The target was molybdopterin-guanine dinucleotide biosynthesis protein B from Paenibacillus.

Target sequence: MPTDINSHHSAHSQQQQTPFVFQIVGYKNSGKTTLLSQLTRQLKQAGYSVGTAKHDAHEFTMDTPGTDTWQHQEAGADITAISSASRSAIISNRTEPLTALISYMQHVDFVLVEGFKQEYHPKLVLLRNPSDETLLQLSNIVMIASWDSFDIPIHHASPTFGVSDTDAIYNHLLTLHPFPPK

Starting antibody Fv: VH: QVQLVQSGAEVKKPGASVKVSCRASGYTFTNLDISWVRQAPGQGLEWMGWIDDFVDESDYSQKLQGRVTMTTDTSTNTVYMELRTLQSDDTAVYYCARLLLSYDDSGTLTKKYVWGQGTTVTVSS VL: DVVMTQSPLSLPVTLGQPASISCRSSQSLLTSSGNSYLNWFQQGPGQSPRRLIYKASNRDSGVPDRFSGSGSGTDFTLKISRVEAEDVGVYYCMQSLELLHTFGGGTKVEIK

Here is the predicted structure of the unmutated complex.
């Protein structure tokens, strides 16, 4: 019985709540970043904590040449971490799957994901051009947002919104995750 | 009901500019995604360009590039189309238009064009 | 730019008879999903344009069933099965595959 006090904090009371992962998927210039940023603001204003992740098909740079961490990277470091009084960052020089990226964000209420089209999380699909219709074949589509200047069939089972109707999109997102902020 | 209401007729001299307004009204209007189409007397429809305030993007026909500017004012739900260095062949009716989501009587979601009433611009010396 | 070519430019018709208007695109309007992004508009005298047909063959809401669209890829047809007096006006095809949409030159329908 020496761990009974720890047992009283059963797996239920010690379980970490997993974040709600929601993808925003579309082709270049479809409004993914604009919509993700808008939803982030609305979630933050409502008191939720939010993580974000993005798939970038091109190389990216998040450090400044000449800094100490940049020099660590130039020397061949595989992973570089920095911490200050209010912020921290980690740069890893290898591809990581979305599950690994989410694992760094387990304590937030929402993780909004830009891209990763083939992943199976609930997703909003953005349609701007007729060729974007192929995105309707993706798994686990829960919302469609279409540009007003483009006519898309409304025969899909998922609700369809105008791309700028961000309040309706936000309200529908909350129906998919009806829990209050942690 | 969504409506697009345009500013009144204009008479201009060659070399001047004109700025036509298009005001969107309706309780479901959330962005200013507006296209502009013109029609010279006795002629067909000509697509001029498009503007959207969701991603702050505009694009103009190659023929008009450099002479046309479209802007938005979200506080008044108004889009402006300005055409500069007017020539006599710019005499036309100018329409604003957008494609909106709508529902038919069966509840099926469709998209429908809404057109402004047109603004006559006359360029004469 | 996608060039849209209509024929005929003028179409005199007899009331109650069929009418047919052709539209040709300089490039295919067909997507991999099997949809052709071709629209038909009608403009009555002194009026703003209105859409009749979208995606080649779909009637817009409130459009009489005497109007039908057909075709795919580059060649399209608008048919009026029985012309009525209110069908007078100019008909335009328009491609909506590219965001800079382009119109055909128009077909003026008149009653003989």
């Amino acid at each position: 019985m020496p761990t009974d006090i720890n047992s009283h904090h059963s797996a239920h009371s010690q379980q970490q709540q997993t974040p709600f992962v929601f993808q925003i998927v579309g082709y270049k210039n479809s409004g993914k970043t604009t919509l993700l940023s808008q939803l982030t603001r609305q979630l933050k204003q409502a008191g939720y904590s939010v993580g974000t992740a993005k798939h970038d098909a091109h190389e990216f740079t998040m450090d400044t040449p000449g800094t100490d961490t940049w020099q660590h990277q130039e020397a061949g470091a595989d992973i570089t971490a920095i911490s200050s009084a209010s912020r921290s960052a980690i740069i890893s020089n290898r591809t990581e799957p979305l599950t690994a990226l989410i694992s760094y964000m387990q304590h937030v209420d929402f993780v909004l994901v830009e891209g990763f089209k083939q992943e199976y999380h609930p997703k909003l699909v953005l349609l701007r051009n007729p060729s974007d219709e192929t995105l309707l074949q993706l798994s686990n589509i829960v919302m469609i947002a279409s540009w007003d200047s483009f006519d898309i069939p409304i025969h899909h089972a998922s609700p369809t919104f105008g791309v700028s109707d961000t309040d309706a999109i936000y309200n529908h997102l909350l129906t998919l995750h009806p829990f209050p902020p942690k | 009901q969504v409506q697009l209401v345009q500013s009144g007729a204009e008479v201009k001299k060659p070399g001047a500019s004109v700025k036509v307004s298009c005001r969107a009204s309706g309780y479901t209007f959330t962005n200013l995604d507006i296209s502009w189409v013109r029609q010279a007397p006795g002629q067909g429809l000509e697509w001029m360009g498009w503007i959207d305030d969701f991603v702050d993007e505009s694009d103009y026909s190659q023929k008009l590039q450099g002479r046309v500017t479209m802007t938005t004012d979200t506080s008044t739900n108004t889009v402006y189309m300005e055409l500069r260095t007017l020539q006599s062949d710019d005499t036309a009716v100018y329409y604003c238009a957008r494609l909106l989501l709508s529902y038919d009587d069966s509840g099926t979601l469709t998209k429908k064009y809404v057109w402004g009433q047109g603004t006559t611009v006359t360029v004469s010396s | 730019d996608v060039v849209m070519t209509q024929s005929p430019l003028s179409l005199p018709v007899t009331l109650g008879q069929p009418a047919s208007i052709s539209c040709r695109s300089s490039q295919s309007l067909l997507t991999s999903s099997g949809n052709s992004y071709l629209n038909w508009f009608q403009q009555g005298p002194g009026q703003s344009p209105r859409r009749l047909i979208y995606k080649a063959s779909n009637r817009d809401s409130g459009v009489p069933d005497r109007f039908s669209g057909s075709g795919s890829g580059t060649d399209f047809t608008l048919k009026i099965s029985r012309v009525e007096a209110e069908d007078v006006g100019v008909y335009y095809c328009m491609q909506s595959l590219e965001l800079l949409h382009t119109f055909g030159g128009g077909t003026k329908v008149e009653i003989k």

Every structure and binding outcome here was predicted by computation, and none was measured.

The first trial was H:Trp50His (H: and L: mark the antibody's heavy and light chains, each numbered sequentially; target residues have no prefix). Relative to the starting design, which served as the baseline, the swap made an about equivalent predicted binder. In CDR-H2, the tryptophan had only grazed Arg128, whereas the smaller histidine rested against Trp147. H:Asp59 gained a salt bridge to Arg128, but other contacts lapsed, including H:Leu109 with Thr160. Gains and losses may have cancelled, and the tryptophan stayed.

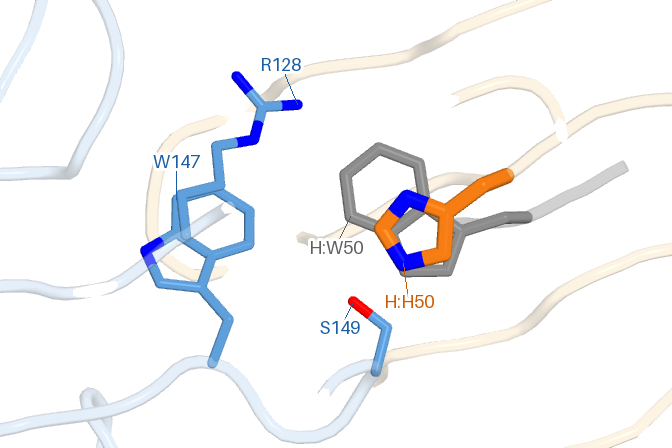
H:Trp50His is shown with the old side chain in gray, the new one in orange and target residues Arg128, Trp147 and Ser149 in blue. Only one of the repeated predictions is pictured each time, with dashes for its possible hydrogen bonds; the text follows the consensus of the predictions, so the two can differ.

For the L:His101Arg variant, predicted binding strength grew. The histidine, in CDR-L3, had made no consistent contact with the target. Arginine formed a salt bridge with Asp151 and a hydrogen bond to the backbone of Ser149. Its length and positive charge probably suited this acidic loop, outweighing some lost packing around Pro130. This variant became the baseline.

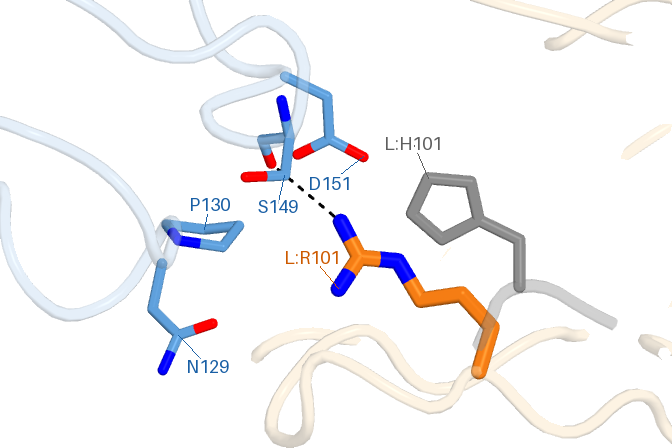
L:His101Arg is shown with target residues Asn129, Pro130, Ser149 and Asp151.

With L:Tyr54Asp, the computed binding outlook was strongly negative. This framework tyrosine had lain against Ile152 and Pro153, and without it the antibody could not be placed reliably on the target. A short, charged side chain was plausibly a poor partner for that nonpolar patch, especially with Asp151 nearby. The swap was discarded.

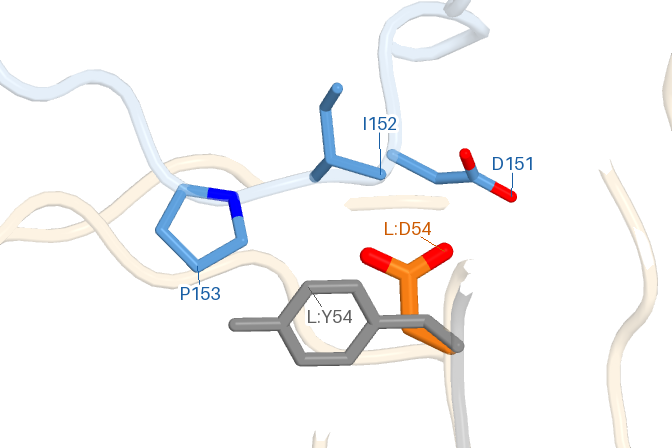
L:Tyr54Asp is shown laid onto the earlier design's pose, with target residues Asp151, Ile152 and Pro153.

Variant H:Phe54Thr had far lower predicted affinity than the baseline. The CDR-H2 phenylalanine had nestled among Thr34, Leu35, Trp147, Val163 and Ser164, bridging separate stretches of the target chain. The variant yielded no trustworthy binding geometry. Threonine was presumably too small and polar to cover this largely hydrophobic surface, and phenylalanine was retained.

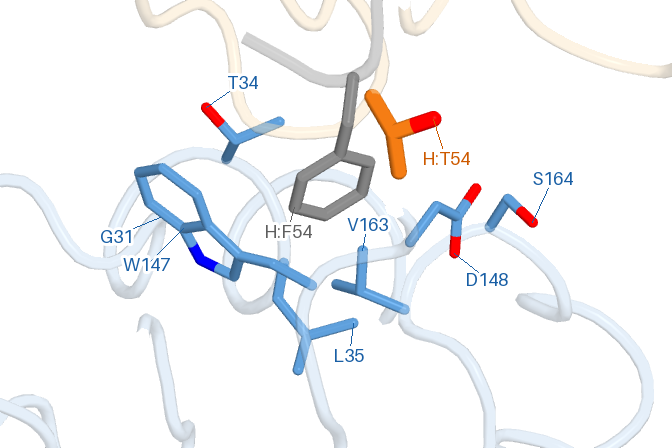
H:Phe54Thr is shown with target residues including Thr34, Leu35, Trp147, Val163 and Ser164.

Following L:Tyr54Leu, the modelled complex was less stable. Leucine met Ile152 and Pro153 as tyrosine had, although H:Phe54 lost touch with Leu35. The penalty was milder than with aspartate, suggesting that a nonpolar side chain did part of the job while a broad aromatic ring did it better. Such rings often stack well against proline. The baseline kept its tyrosine.

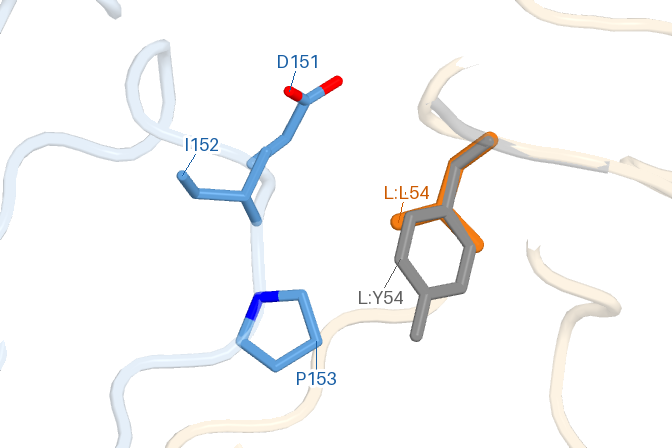
L:Tyr54Leu is shown with target residues Asp151, Ile152 and Pro153, the old binder laid onto the new pose.

L:Tyr37Gly, if tested, was expected to come out far behind the baseline. The CDR-L1 tyrosine had touched Pro130 and Ser131 and hydrogen-bonded to Glu133. With glycine, no dependable complex emerged. Removing the side chain took away packing surface and may also have loosened the loop, since glycine allows unusual backbone freedom. The swap was dropped.

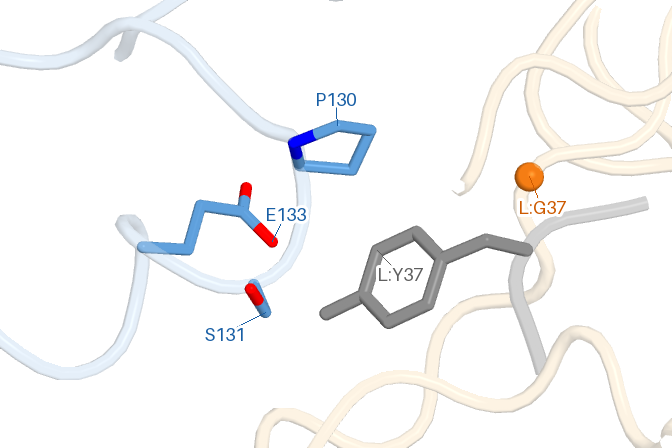
L:Tyr37Gly is shown with target residues Pro130, Ser131 and Glu133.

Relative to the baseline, L:Ser96Phe made the antibody a poorer predicted binder. The CDR-L3 serine had only brushed Pro130 and Asp151, while phenylalanine pressed against both and reached Ile152. The added contact did not itself explain the decline. One possibility was that the ring shielded Asp151 from water without offering a polar partner. Serine stayed.

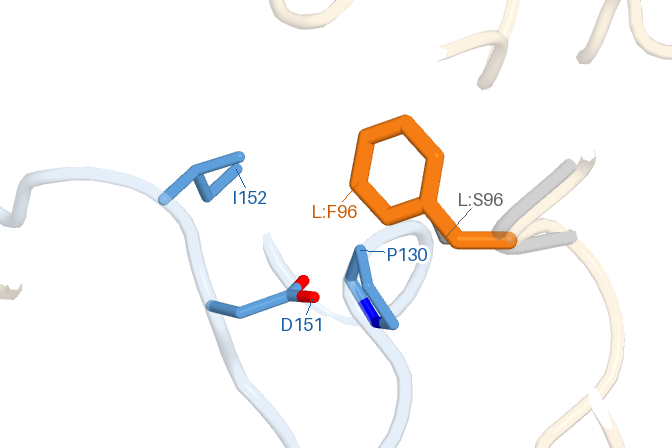
L:Ser96Phe is shown with target residues Pro130, Asp151 and Ile152.

For the H:Tyr113His variant, computed binding strength shrank sharply. The CDR-H3 tyrosine had hydrogen-bonded to Asp151, but the shorter histidine found no lasting partner. The antibody shifted on the target and picked up contacts elsewhere, while H:Lys111 lost its hydrogen bond to the Trp147 backbone and its packing against Phe150. The tyrosine may have helped align CDR-H3 with this target loop, and it was kept.

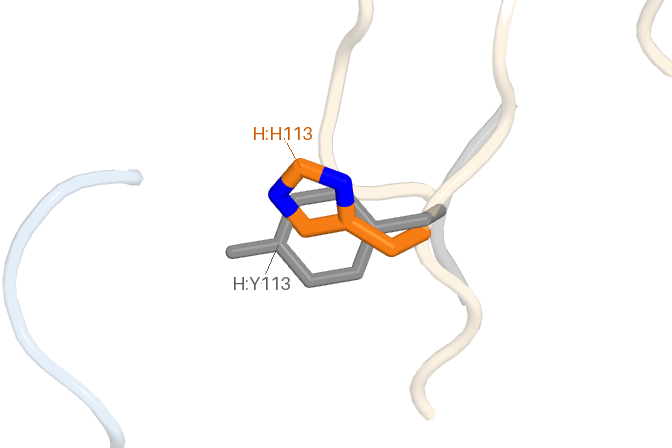
H:Tyr113His is shown with the old binder laid onto the new pose and no target residue close enough to draw.

With L:Tyr37Pro, the predicted binding outlook was positive. Proline gave up tyrosine's hydrogen bond to Glu133 and its contact with Ser131, but stayed against Pro130 and reached Ile152. CDR-H2 also resettled: H:Trp50 met Trp147 as H:Asp52 and H:Phe54 left it. Given the glycine result, shrinking the side chain was unlikely to be the whole explanation. Proline probably supplied both compact nonpolar packing and a stiffer loop. It joined L:Arg101 in the baseline.

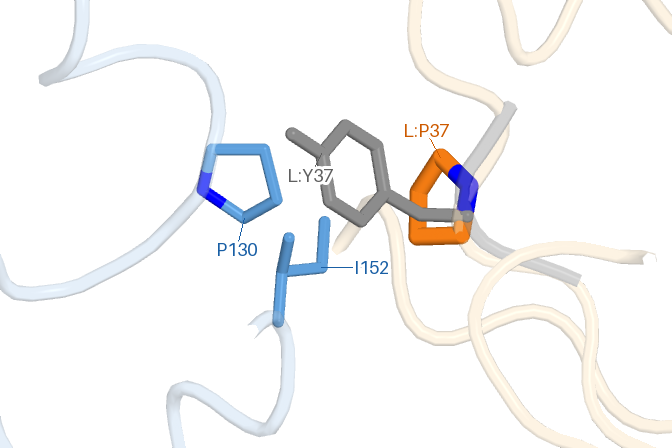
L:Tyr37Pro is shown with target residues Pro130 and Ile152, the old binder laid onto the new pose.

Variant H:Leu99His had a predicted affinity similar to the baseline's. The CDR-H3 leucine had lain along Asp148, Ser149 and Asp151. Histidine kept the contacts with Asp148 and Ser149 and hydrogen-bonded to the Asp148 backbone, while H:Lys111 lost its own bond to that backbone. This looked like an exchange of partners with little net benefit, even though H:Tyr103 gained a bond to the Thr160 backbone. The swap was not carried forward.

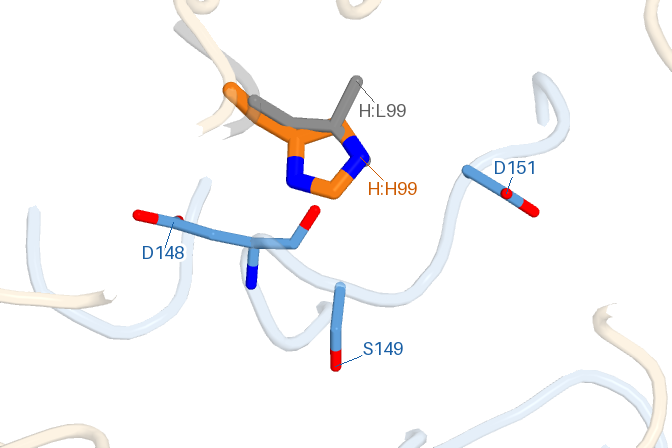
H:Leu99His is shown with target residues Asp148, Ser149 and Asp151.

Following H:Val55Ala, the complex was predicted to be less stable. The CDR-H2 valine had fitted against Gly31, Trp147 and Val163, whereas alanine merely skimmed Gly31 and Thr34. Nearby, H:Glu57 lost contact with Trp147. New packing by H:Asp52 and H:Phe54 apparently did not make up for the missing methyl groups, and valine remained.

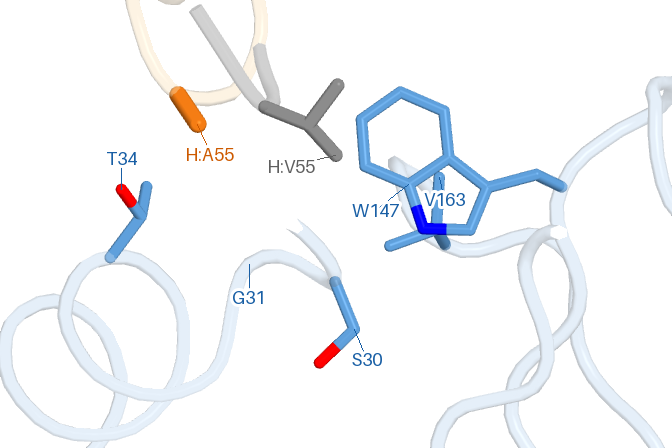
H:Val55Ala is shown with target residues Ser30, Gly31, Thr34, Trp147 and Val163.

H:Lys111Arg was expected to come out ahead of the baseline if tested. The CDR-H3 lysine had hydrogen-bonded to Ser146 and to the backbone of Trp147, Asp148 and Phe150. Arginine preserved all of these and added packing against Phe150. Its flat guanidinium group can donate hydrogen bonds in several directions, which likely suited the loop's backbone oxygens while offering more surface. The swap entered the baseline.

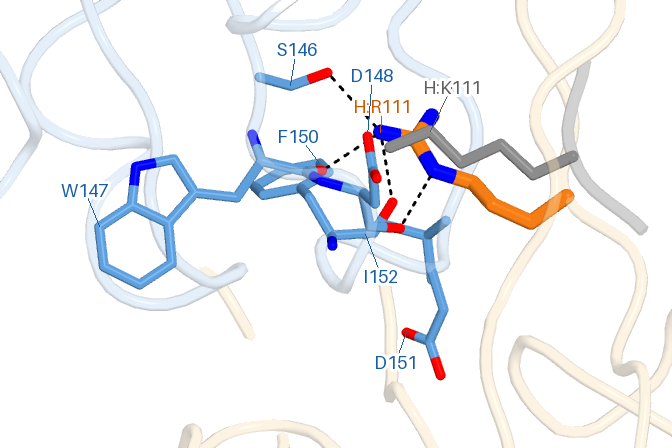
H:Lys111Arg is shown with target residues including Ser146, Trp147, Asp148 and Phe150.

Relative to this baseline, the reversal L:Pro37Tyr made a far poorer predicted binder. Proline had by then touched only Pro130, while tyrosine also reached Ser131 and Ile152 and regained the Glu133 hydrogen bond. Those richer local contacts did not explain the result. Heavy-chain contacts were reshuffled, however, with H:Trp50 leaving Trp147 and H:Asn31 losing its bond to Asp148. Proline's advantage may therefore have lain in how the whole antibody was seated, and it was retained.

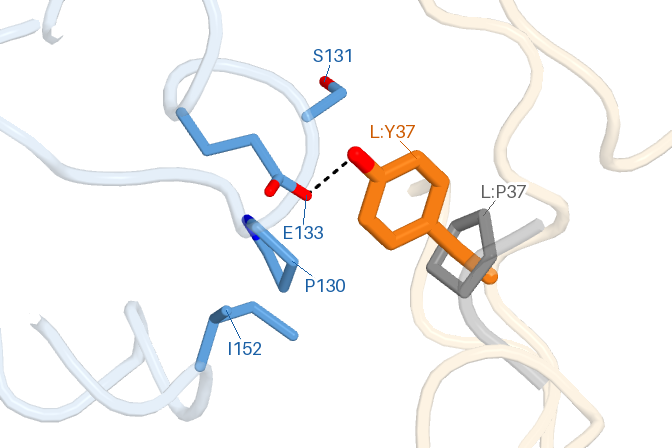
L:Pro37Tyr is shown with target residues Pro130, Ser131, Glu133 and Ile152, the old binder laid onto the new pose.

For the H:Val55Phe variant, modelled binding strength fell steeply. Valine had sat against Gly31, Trp147 and Val163, and with phenylalanine no convincing bound arrangement was found. Together with the alanine trial, this suggested a space of limited size, underfilled by a methyl group and overfilled by a ring. The baseline was unchanged.

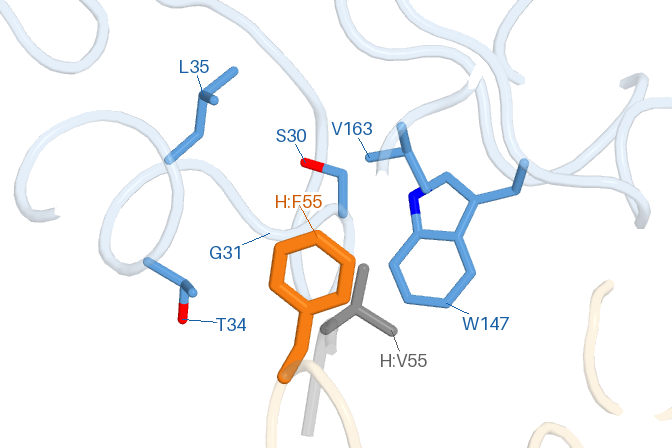
H:Val55Phe is shown with target residues including Gly31, Thr34, Trp147 and Val163.

With H:Asp52Phe, the predicted binding outlook was decidedly negative, by a large margin. The CDR-H2 aspartate had sat near the like-charged Asp148. Phenylalanine removed that apparent repulsion and leaned on Trp147, and H:Glu57 gained a salt bridge to Arg128. However, H:Thr30 lost its hold on Ser164, and H:Asn31 its hydrogen bond to Asp148. The bulky ring may have displaced neighbouring CDR-H1, and the aspartate stayed.

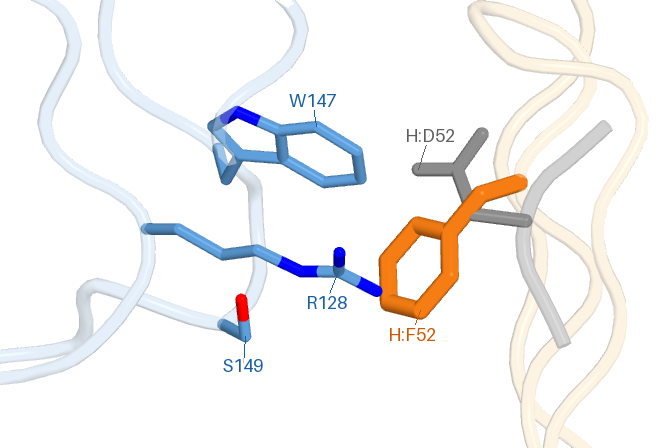
H:Asp52Phe is shown with target residues Arg128, Trp147 and Ser149.

The best design overall combined L:His101Arg, L:Tyr37Pro and H:Lys111Arg, and was predicted to bind far better than the starting antibody, with a confidently modelled interface.

Final design: VH: QVQLVQSGAEVKKPGASVKVSCRASGYTFTNLDISWVRQAPGQGLEWMGWIDDFVDESDYSQKLQGRVTMTTDTSTNTVYMELRTLQSDDTAVYYCARLLLSYDDSGTLTRKYVWGQGTTVTVSS VL: DVVMTQSPLSLPVTLGQPASISCRSSQSLLTSSGNSPLNWFQQGPGQSPRRLIYKASNRDSGVPDRFSGSGSGTDFTLKISRVEAEDVGVYYCMQSLELLRTFGGGTKVEIK

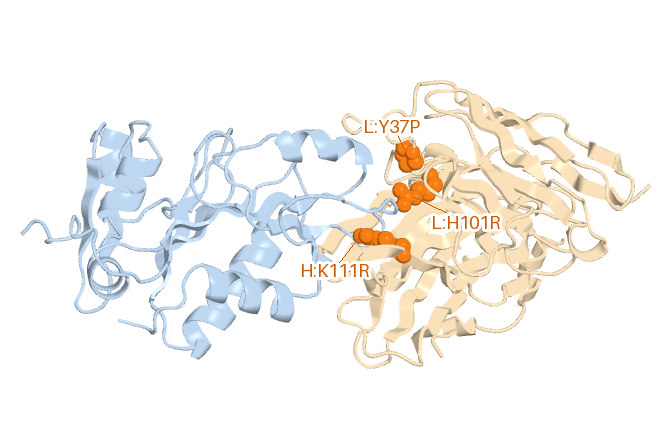
The whole final complex is shown with the target in pale blue, the binder in pale orange and the side chains that differ from the start as orange spheres.

Against this target, the predictions favored long, positive hydrogen-bond donors facing the acidic stretch from Ser146 to Asp151. In the final model, H:Arg111 and L:Arg101 bonded to its backbone and H:Arg98 paired with Asp148. The earlier salt bridge from L:Arg101 to Asp151 was no longer evident, and the small, polar L:Ser96 hydrogen-bonded to that aspartate.

Around this polar centre, they favored nonpolar side chains of matched size: aromatic H:Phe54 against Thr34 and Val163, medium-sized H:Val55 beside Trp147, aromatic L:Tyr54 on Pro153, and compact, rigid L:Pro37 against Pro130. They also preferred tyrosine to histidine at H:113, while histidine at H:50 or H:99 made little difference.

The changes to avoid, by these predictions, were trimming the aromatic residues at H:54 and L:54, shrinking or greatly enlarging H:Val55, placing glycine or tyrosine at L:37, and putting a bulky ring at H:52 or L:96, even where it added contact with the target.